This handout follows one nanobody, a small single-domain antibody, as it is changed step by step against a minor tail protein, a component of the tail of a bacteriophage. The sequence used may be only one domain of that protein.

Target sequence: MSTTVIRAIGELTPPPPEPVAVQIVEVHASRIELRAGDQTISVATLFSRGPSWVVDPSIPGVPPCPAFLVTNRSEAIDALTQVGHIYVAAKTGEIK

The site combines strands and loops. F47, V54, F68 and L69 give it a greasy, partly aromatic surface, and P51, P60 and P66 add firm nonpolar patches. Around these lie polar and charged groups: T45, E33, D56, R31 and R49. A binder here has to satisfy both kinds of neighbor.

Starting nanobody: QVQLVESGGGLVQAGGSLRLSCAASGLPSSRAISGWFRQAPGKEREFVAAIDYGGNTVYADSVKGRFTISRDNSKNTQYLQMNSLKPEDTAVYYCAARSASRRSGYDNEEYWGQGTQVTVSS

Predicted complex (target, then binder):
């Protein structure tokens, strides 16, 4: 059963959501972004010259969350990856 | 207009203690990330410690176990307790704050104090 047929039949059953793709982009040495297409969803930035990073976990259109510290670049990427999971879940209505 | 004002610097003998304070006013958000950096003569400015609004801390290896950063959010003030001071800790100490800005491309919203001298004699 194709996704298109499910939508046509399923006014009572919501269609499967469109795939939501996010990516982690190193914009430069002191800035990493979580993006969906061209939209920046969340950011991590080096605190001054490092070594710690500041992660802003806020997502557009959602009440802001406080930024928080992580100890290095790898932890900043991990944090943005988790924000990406939350964003994707929110866009897909938490379906799977 | 943002102001960060350091205090508590001075001259102390090795093994002694000092407590630095940094009072902030005018920050765009009360949830700023706070930190301390230091610069000794002829050296690059280096990270010392940072604390976020939730109380999580990060320290440079050279000060870990000797320095403690804390914050009092009711006074918009952060503190650096420096114990077991060494001559190598001699520097100008700068307080810094990073606004929790949601605007893309505004990484330059870091704010800095004027610095306070800490001198540790043998």
């Amino acid at each position: 059963m194709s996704t298109t047929v499910i939508r046509a039949i399923g006014e009572l059953t919501p269609p499967p959501p469109e795939p939501v793709a996010v990516q982690i982009v190193e914009v430069h040495a002191s800035r990493i972004e979580l993006r969906a297409g061209d939209q920046t969803i969340s950011v991590a930035t080096l605190f001054s010259r490092g070594p710690s990073w500041v992660v802003d976990p806020s997502i557009p259109g959602v009440p802001p969350c406080p930024a928080f510290l992580v100890t290095n670049r790898s932890e900043a990427i991990d944090a943005l990856t988790q924000v990406g999971h939350i964003y994707v879940a929110a866009k897909t209505g938490e379906i799977k | 207009q943002v102001q960060l004002v350091e205090s508590g610097g001075g001259l102390v003998q090795a093994g002694g203690s000092l407590r630095l304070s940094c009072a902030a006013s005018g920050l765009p958000s009360s949830r700023a990330i706070s930190g301390w950096f230091r610069q000794a003569p002829g050296k690059e400015r280096e990270f010392v410690a940072a604390i976020d609004y939730g109380g999580n801390t990060v320290y440079a290896d050279s000060v870990k176990g000797r320095f403690t950063i804390s914050r009092d959010n009711s006074k918009n003030t952060q503190y650096l307790q420096m114990n077991s001071l060494k001559p190598e800790d001699t520097a100008v100490y700068y307080c810094a704050a990073r606004s929790a800005s949601r605007r893309s491309g505004y990484d330059n919203e870091e704010y800095w104090g004027q610095g306070t001298q800490v001198t540790v004699s043998s």

Residues are numbered sequentially along each chain. No one has measured binding here; the structures and the outcomes alike are computed by a structure prediction model. Each design is compared by the score with the parent, meaning the best design so far, and replaces it only if superior.

What happens if two neighbors in CDR1 change together, I33A and G35L? In the parent, I33 packs against target F47, V54 and L69, while G35 only grazes F47.

Prediction: the design is far inferior by the score, and the parent stays. The model settles on no reliable placement for either new residue. A33 offers less greasy surface and L35 adds bulk where there was none; either could be the trouble, and the pair can't be separated.

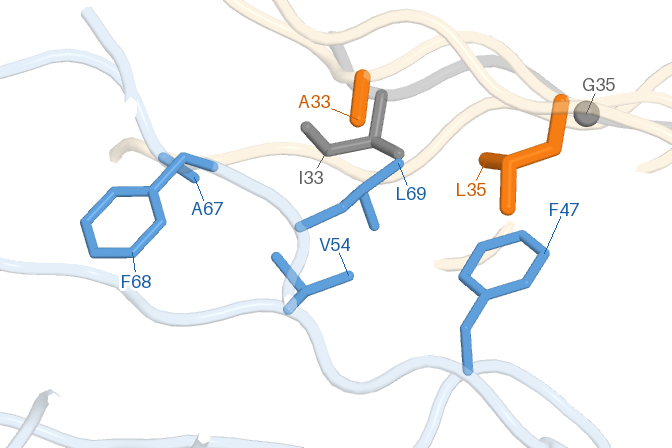
I33A and G35L near target F47, V54, A67, F68 and L69, with old side chains gray, new ones orange and the target's residues blue. Here and below, any dashes link polar atoms that lie close in one sampled model; some don't hold up in repeat predictions, and the text doesn't count them.

Can position 33 take a large aromatic ring? This design carries I33W, along with D107E in CDR3. I33 has the greasy contacts just described; D107 has no steady partner on the target.

Prediction: far inferior by the score, so the parent is kept. Neither new residue gets a dependable placement. The wide ring of W33 may simply be too big for the space I33 fills, though D107E changes at the same time.

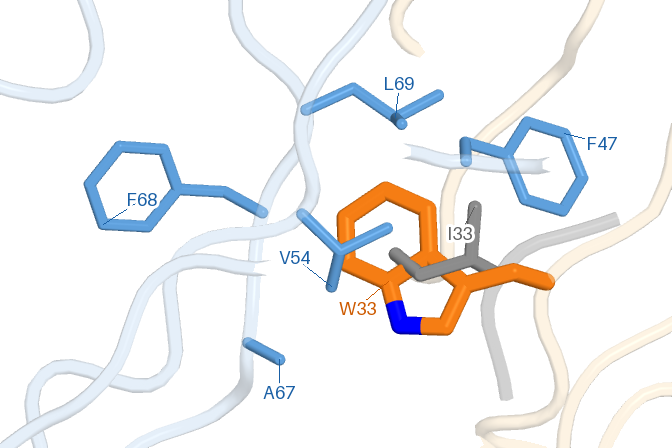
I33W beside target F47, V54, A67, F68 and L69.

How much does the arginine at the edge of CDR1 matter? R31G removes a side chain that packs on target P66, and D107R reverses the charge at a CDR3 position without a steady contact.

Prediction: the two designs are about level by the score, and the parent remains. G31 just brushes target P66 and A67, and R107 still finds no lasting partner. Probably neither binder side chain contributes much in this pose.

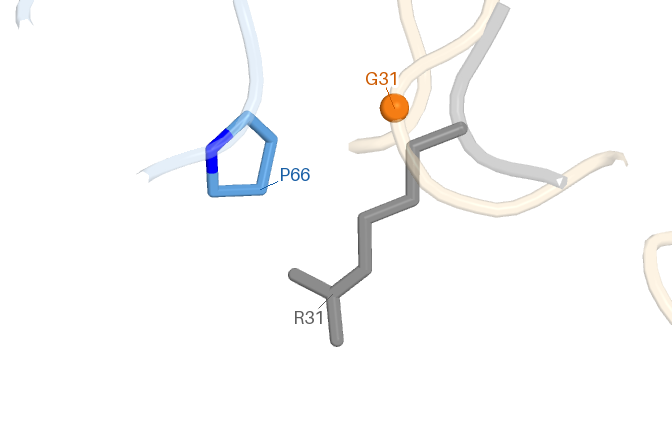
R31G beside target P66.

What if the greasy side chain at 33 becomes a polar one of similar size? The only change is I33N, replacing the residue that packs on target F47, V54 and L69.

Prediction: this design is far inferior by the score, and the parent holds its place. N33 has no trustworthy pose, so the contacts can't explain the drop. Since nothing else changes, though, the loss belongs to this substitution.

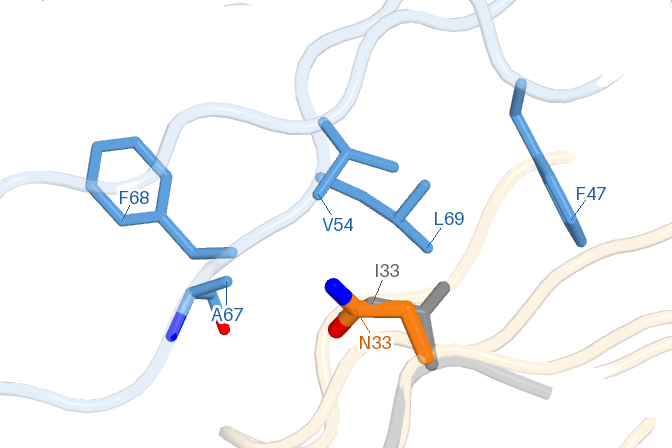
I33N, laid onto the parent's pose, near target F47, V54, A67, F68 and L69.

Does the arginine at 98 in CDR3 work through its polar end or its greasy stem? In the parent, R98 hydrogen-bonds to target T45 and to the backbone of L46, and also packs on F47 and V54. R98L tests this by itself.

Prediction: inferior by the score, by a plain margin, so the parent isn't replaced. L98 keeps the packing on F47 and V54 but has neither hydrogen bond. Elsewhere, binder R31 gains a salt bridge with target D56, I33 reaches A67 and Y53 packs on P66. A likely reason is that leucine can't replace the lost polar contacts, and the gains don't make up for them.

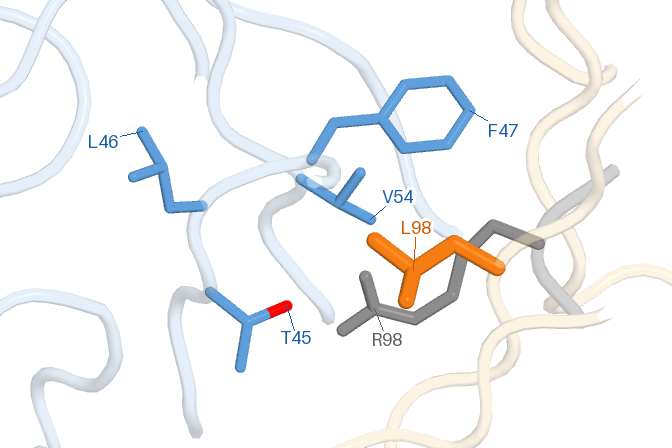
R98L with target T45, L46, F47 and V54.

Would a flexible, greasy side chain suit position 33? I33M keeps the residue nonpolar where I33 packs on target F47, V54 and L69.

Prediction: far inferior by the score; the parent carries on. M33 has no dependable placement either. Methionine is about as greasy as isoleucine, so greasiness alone doesn't secure this spot, and the contacts don't show what goes wrong.

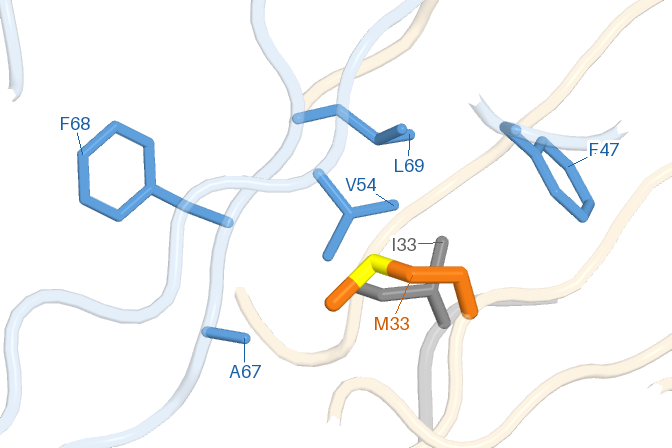
I33M near target F47, V54, A67, F68 and L69.

Can an aromatic residue replace R31 while D107 gains a slightly longer acid? The changes are R31Y and D107E. The parent's R31 packs on target P66, and its D107 has no steady contact.

Prediction: about level by the score, leaving the parent in place. Y31 loses the contact with P66, while E107 forms a salt bridge with target R31. The opposite charges suit each other, and this gain may roughly offset the loss.

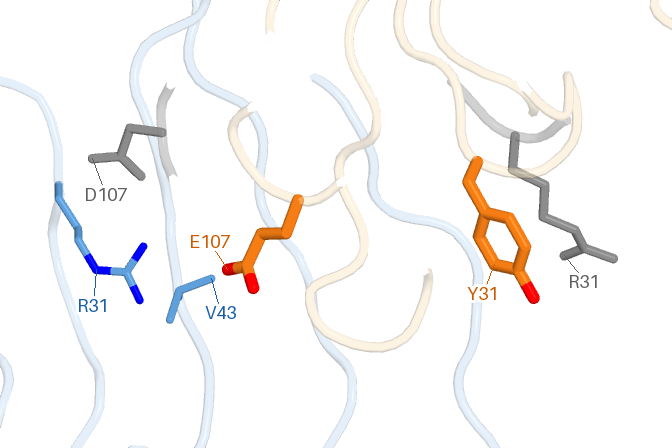
R31Y and D107E, with the parent laid onto the new pose, near target R31 and V43.

What does a stiffer, greasier residue do in the middle of CDR3? This design has A100P and Y106H. A100 only skims target A67, and Y106 has no steady contact.

Prediction: superior by the score, so this design becomes the parent. P100 packs on target V54, D56 and A67, while H106 still touches nothing steadily. In CDR1, S30 packs on P66 and pairs backbone to backbone with A67, and I33 also reaches A67. Proline's larger nonpolar surface probably helps, but the two changes aren't tested apart.

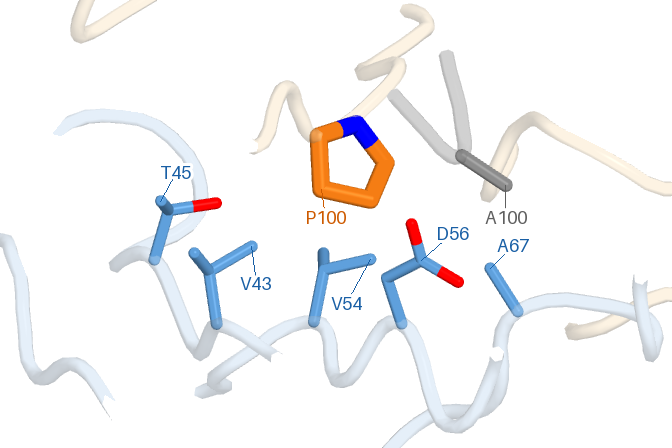
A100P, with the earlier binder laid onto the new pose, near target V43, T45, V54, D56 and A67.

Can a ring replace the arginine at 102 in CDR3? R102F comes with D107E. In the new parent, R102 packs on target T40 and P60 and hydrogen-bonds to the backbone of S58; D107 now hydrogen-bonds to H28 and forms a salt bridge with target R31.

Prediction: about level by the score, and the parent stays. F102 packs on S42, V43 and D56, and its backbone hydrogen-bonds to D56. E107 keeps the salt bridge but not the bond to H28. Binder R103 gains contacts with I41 and P60, while S30 loses its contacts with P66 and A67. The gains and losses may cancel out.

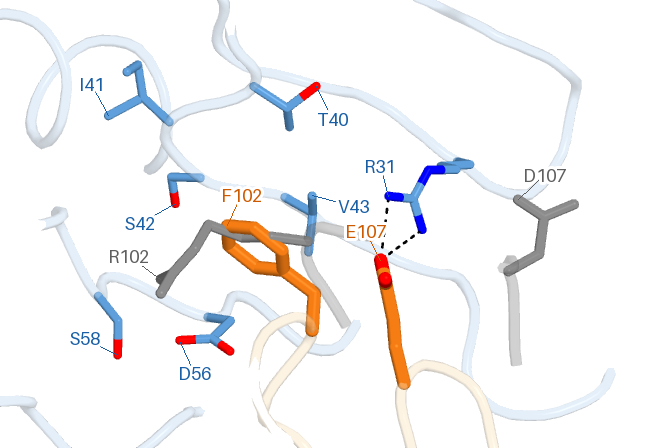
R102F and D107E among target R31, T40, I41, S42, V43, D56 and S58.

Does the new parent tolerate leucine at 98? R98L returns, this time with S29I in CDR1. R98 still hydrogen-bonds to T45 and to the backbone of L46 and packs on F47 and V54; S29 has no steady contact.

Prediction: far inferior by the score, so nothing is carried forward. Neither new residue has a reliable pose. Losing the polar reach of R98 is again a plausible cause, but S29I may add to the damage.

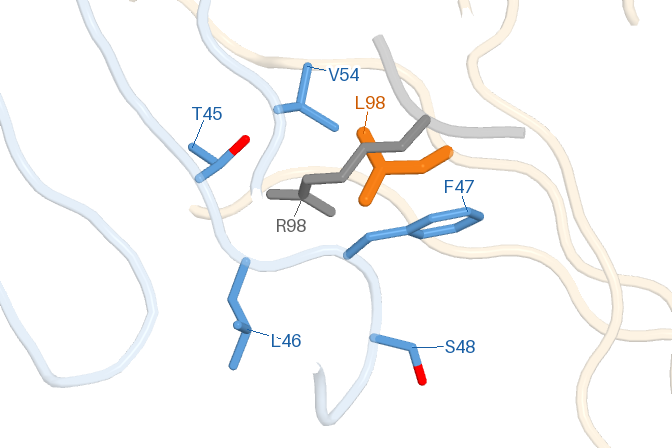
R98L near target T45, L46, F47, S48 and V54.

What if position 98 keeps a polar group but on a shorter, ringed side chain? The changes are R98H and D107P. R98 has the contacts already listed, and D107 hydrogen-bonds to H28 and pairs its charge with target R31.

Prediction: superior by the score, and this design is the new parent. H98 keeps the hydrogen bond to T45 and the packing on F47 and V54, giving up only the bond to L46. P107 touches nothing steadily. Nearby, P100 shifts from A67 to T45, R102 trades T40 and P60 for S58, and S104 hydrogen-bonds to E33. Histidine's mix of ring and polar atoms seems to suit this mixed spot, though D107P shares any credit.

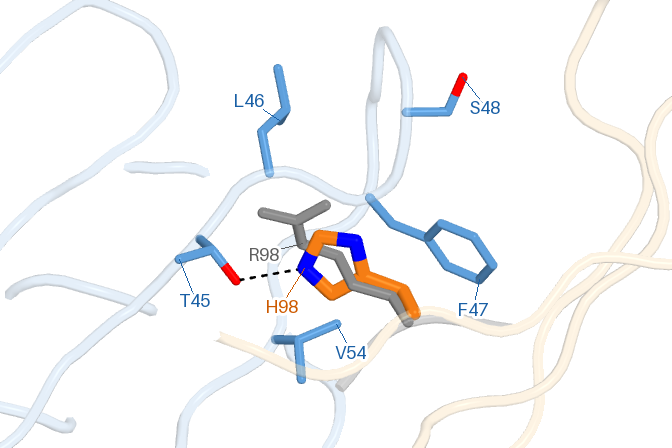
R98H near target T45, L46, F47, S48 and V54.

Would a larger ring improve on the proline at 100? P100F is joined by R103Q. P100 packs on target T45, V54 and D56, while R103 hardly meets target R31.

Prediction: far inferior by the score, and the parent stands. Yet F100 packs more widely, on V43, T45, V54, V55, D56 and A67, and Q103 still only grazes R31. More contact doesn't mean a better design here. The bulky ring may strain its surroundings, but R103Q changes too.

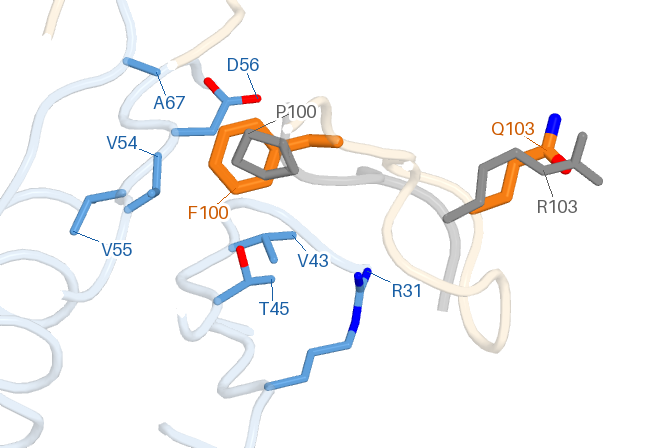
P100F and R103Q near target R31, V43, T45, V54, V55, D56 and A67.

Can position 33 carry a positive charge? I33R is paired with Y53V in CDR2. In this parent, I33 packs on target F47, V54, A67 and F68, and Y53 packs on P66.

Prediction: far inferior by the score, so the parent is unchanged. R33 packs on V54, A67 and L69 and hydrogen-bonds to the backbone of A67, while V53 still packs on P66. Placing a charge among greasy residues is a likely cost that one hydrogen bond doesn't repay, though Y53V may contribute.

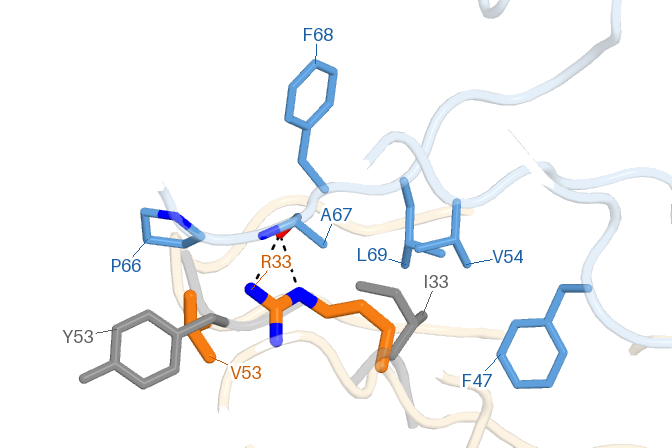
I33R and Y53V near target F47, V54, P66, A67, F68 and L69.

Does methionine fare differently at 33 when A96 in CDR3 becomes methionine too? The changes are I33M and A96M. I33 packs on target F47, V54, A67 and F68, and A96 packs on target F47.

Prediction: far inferior by the score; the parent is retained. M33 packs on V54, A67, F68 and L69, and M96 still meets target F47. Elsewhere, binder F47 leaves P51 for target F47, V58 loses T71, and E110 loses its hydrogen bond to the backbone of S48. The added bulk may disturb these neighbors, but the pair leaves the source unclear.

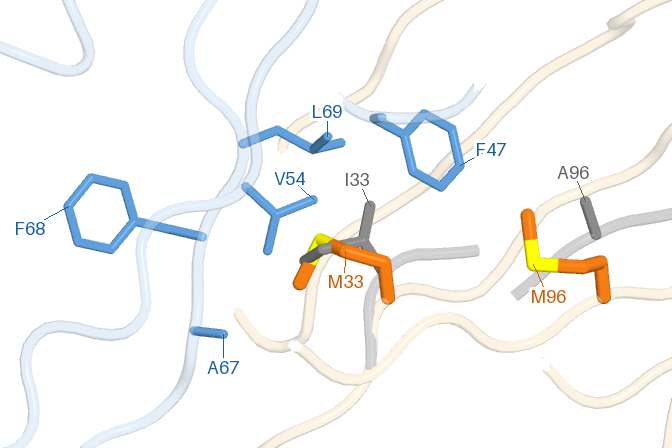
I33M and A96M near target F47, V54, A67, F68 and L69.

What about a negative charge at 33? I33D comes with E110V in CDR3. I33 has its greasy contacts with F47, V54, A67 and F68, and E110 packs on S48 and hydrogen-bonds to its backbone.

Prediction: far inferior by the score, with the parent kept. Neither D33 nor V110 has a believable placement. A charge facing greasy residues is a likely problem, and valine's side chain can't make the hydrogen bond that E110 makes; the two effects can't be told apart.

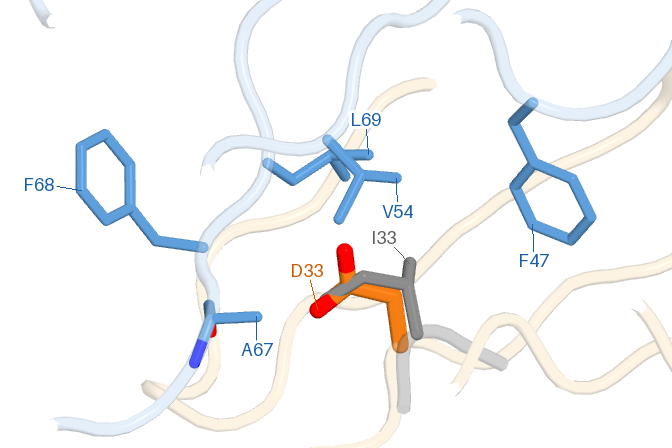
I33D, laid onto the parent's pose, near target F47, V54, A67, F68 and L69.

Does trimming a residue at the rim of CDR2 change anything? I51V is the only change, at a residue that just skims target L69.

Prediction: about level by the score, so the parent continues. V51 skims L69 as before, and E110 also packs on target F47. Isoleucine and valine are alike in shape and greasiness, which probably explains the small effect.

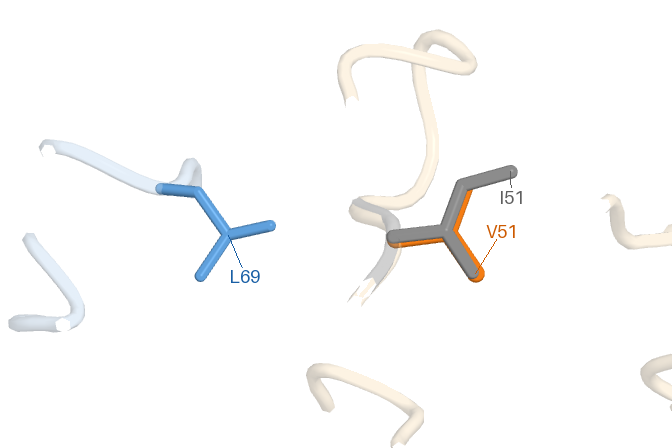
I51V beside target L69.

Is R31 still replaceable in this parent? R31L is tested alone, where R31 scarcely meets target A67.

Prediction: about level by the score, and the parent is not displaced. L31 has no steady contact, and P100 no longer packs on T45. The likely reason is that the arginine does little here to begin with.

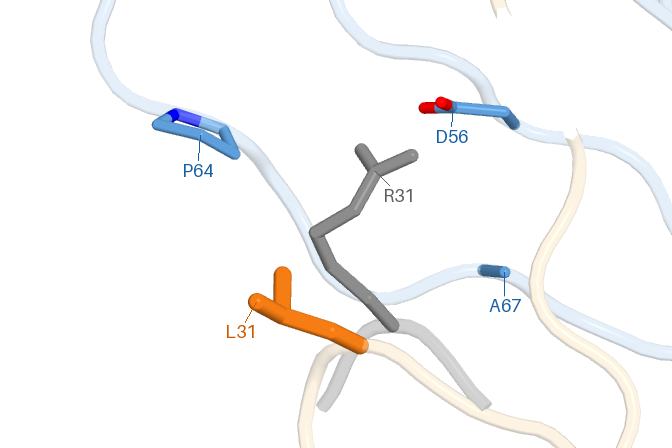
R31L near target D56, P64 and A67.

What does a small polar side chain do at 33? I33S is the only change, replacing a residue that packs on target F47, V54, A67 and F68.

Prediction: superior by the score, so this design becomes the parent. S33 packs only on V54, and A50 loses its contact with F47. Fewer contacts with a better outcome is a result the contact list doesn't explain; perhaps the smaller side chain relieves crowding.

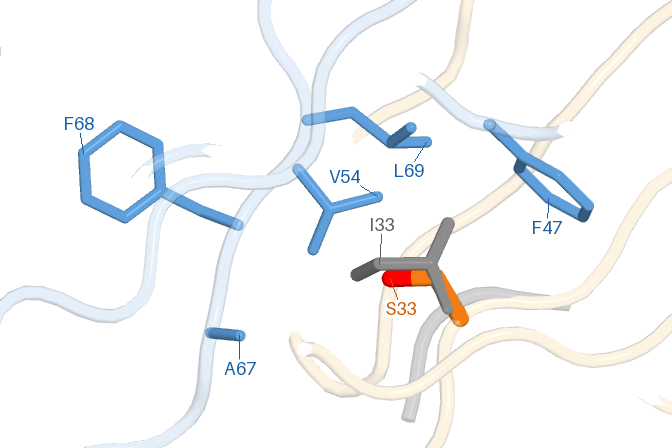
I33S near target F47, V54, A67, F68 and L69.

That last design is the overall best, and it is far superior to the starting nanobody by the score. It carries I33S, R98H, A100P, Y106H and D107P.

Final sequence: QVQLVESGGGLVQAGGSLRLSCAASGLPSSRASSGWFRQAPGKEREFVAAIDYGGNTVYADSVKGRFTISRDNSKNTQYLQMNSLKPEDTAVYYCAAHSPSRRSGHPNEEYWGQGTQVTVSS

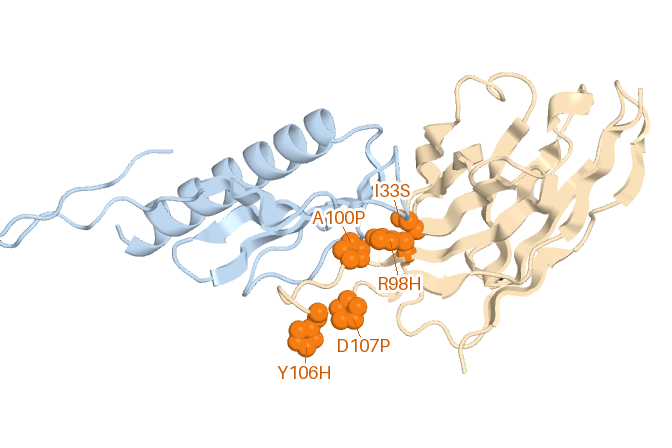
The whole final complex, with the target pale blue, the binder pale orange and the side chains that differ from the start shown as orange spheres.

What does this target want from a binder? The predictions favor a CDR3 that mixes greasy and polar contacts. Position 98 wants a side chain that packs on F47 and V54 while hydrogen-bonding to T45: histidine does both in the best design, and leucine, which can't hydrogen-bond, is inferior even alone. Position 100 suits compact proline against T45, V54 and D56; phenylalanine touches more but fares far worse, with R103Q as a possible accomplice. At 102, arginine bonds to the backbones of I41 and S58 and pairs with the acid D56 in the final model, yet phenylalanine is about level in an earlier parent, so arginine isn't strictly required.

Position 33 is the most sensitive. Serine is favored in the later parent, while asparagine and methionine are each far inferior alone in the first. Tryptophan, alanine, arginine and aspartate also fail, but always with a second change. Small and uncharged is the safest reading, not a proven rule.

Around this core, D52 packs on F68 and L69 and hydrogen-bonds to the backbone of L69, binder F47 packs on P51, and E110 hydrogen-bonds to the backbone of S48. These are worth keeping, though D52 and binder F47 are never tested. E44 pairs with target R49, but R45 brings a like charge close to it, a spot to watch. Positions 31 and 51 tolerate change, which makes them freer places to explore. Above all, the predictions favor fit over sheer amount of contact.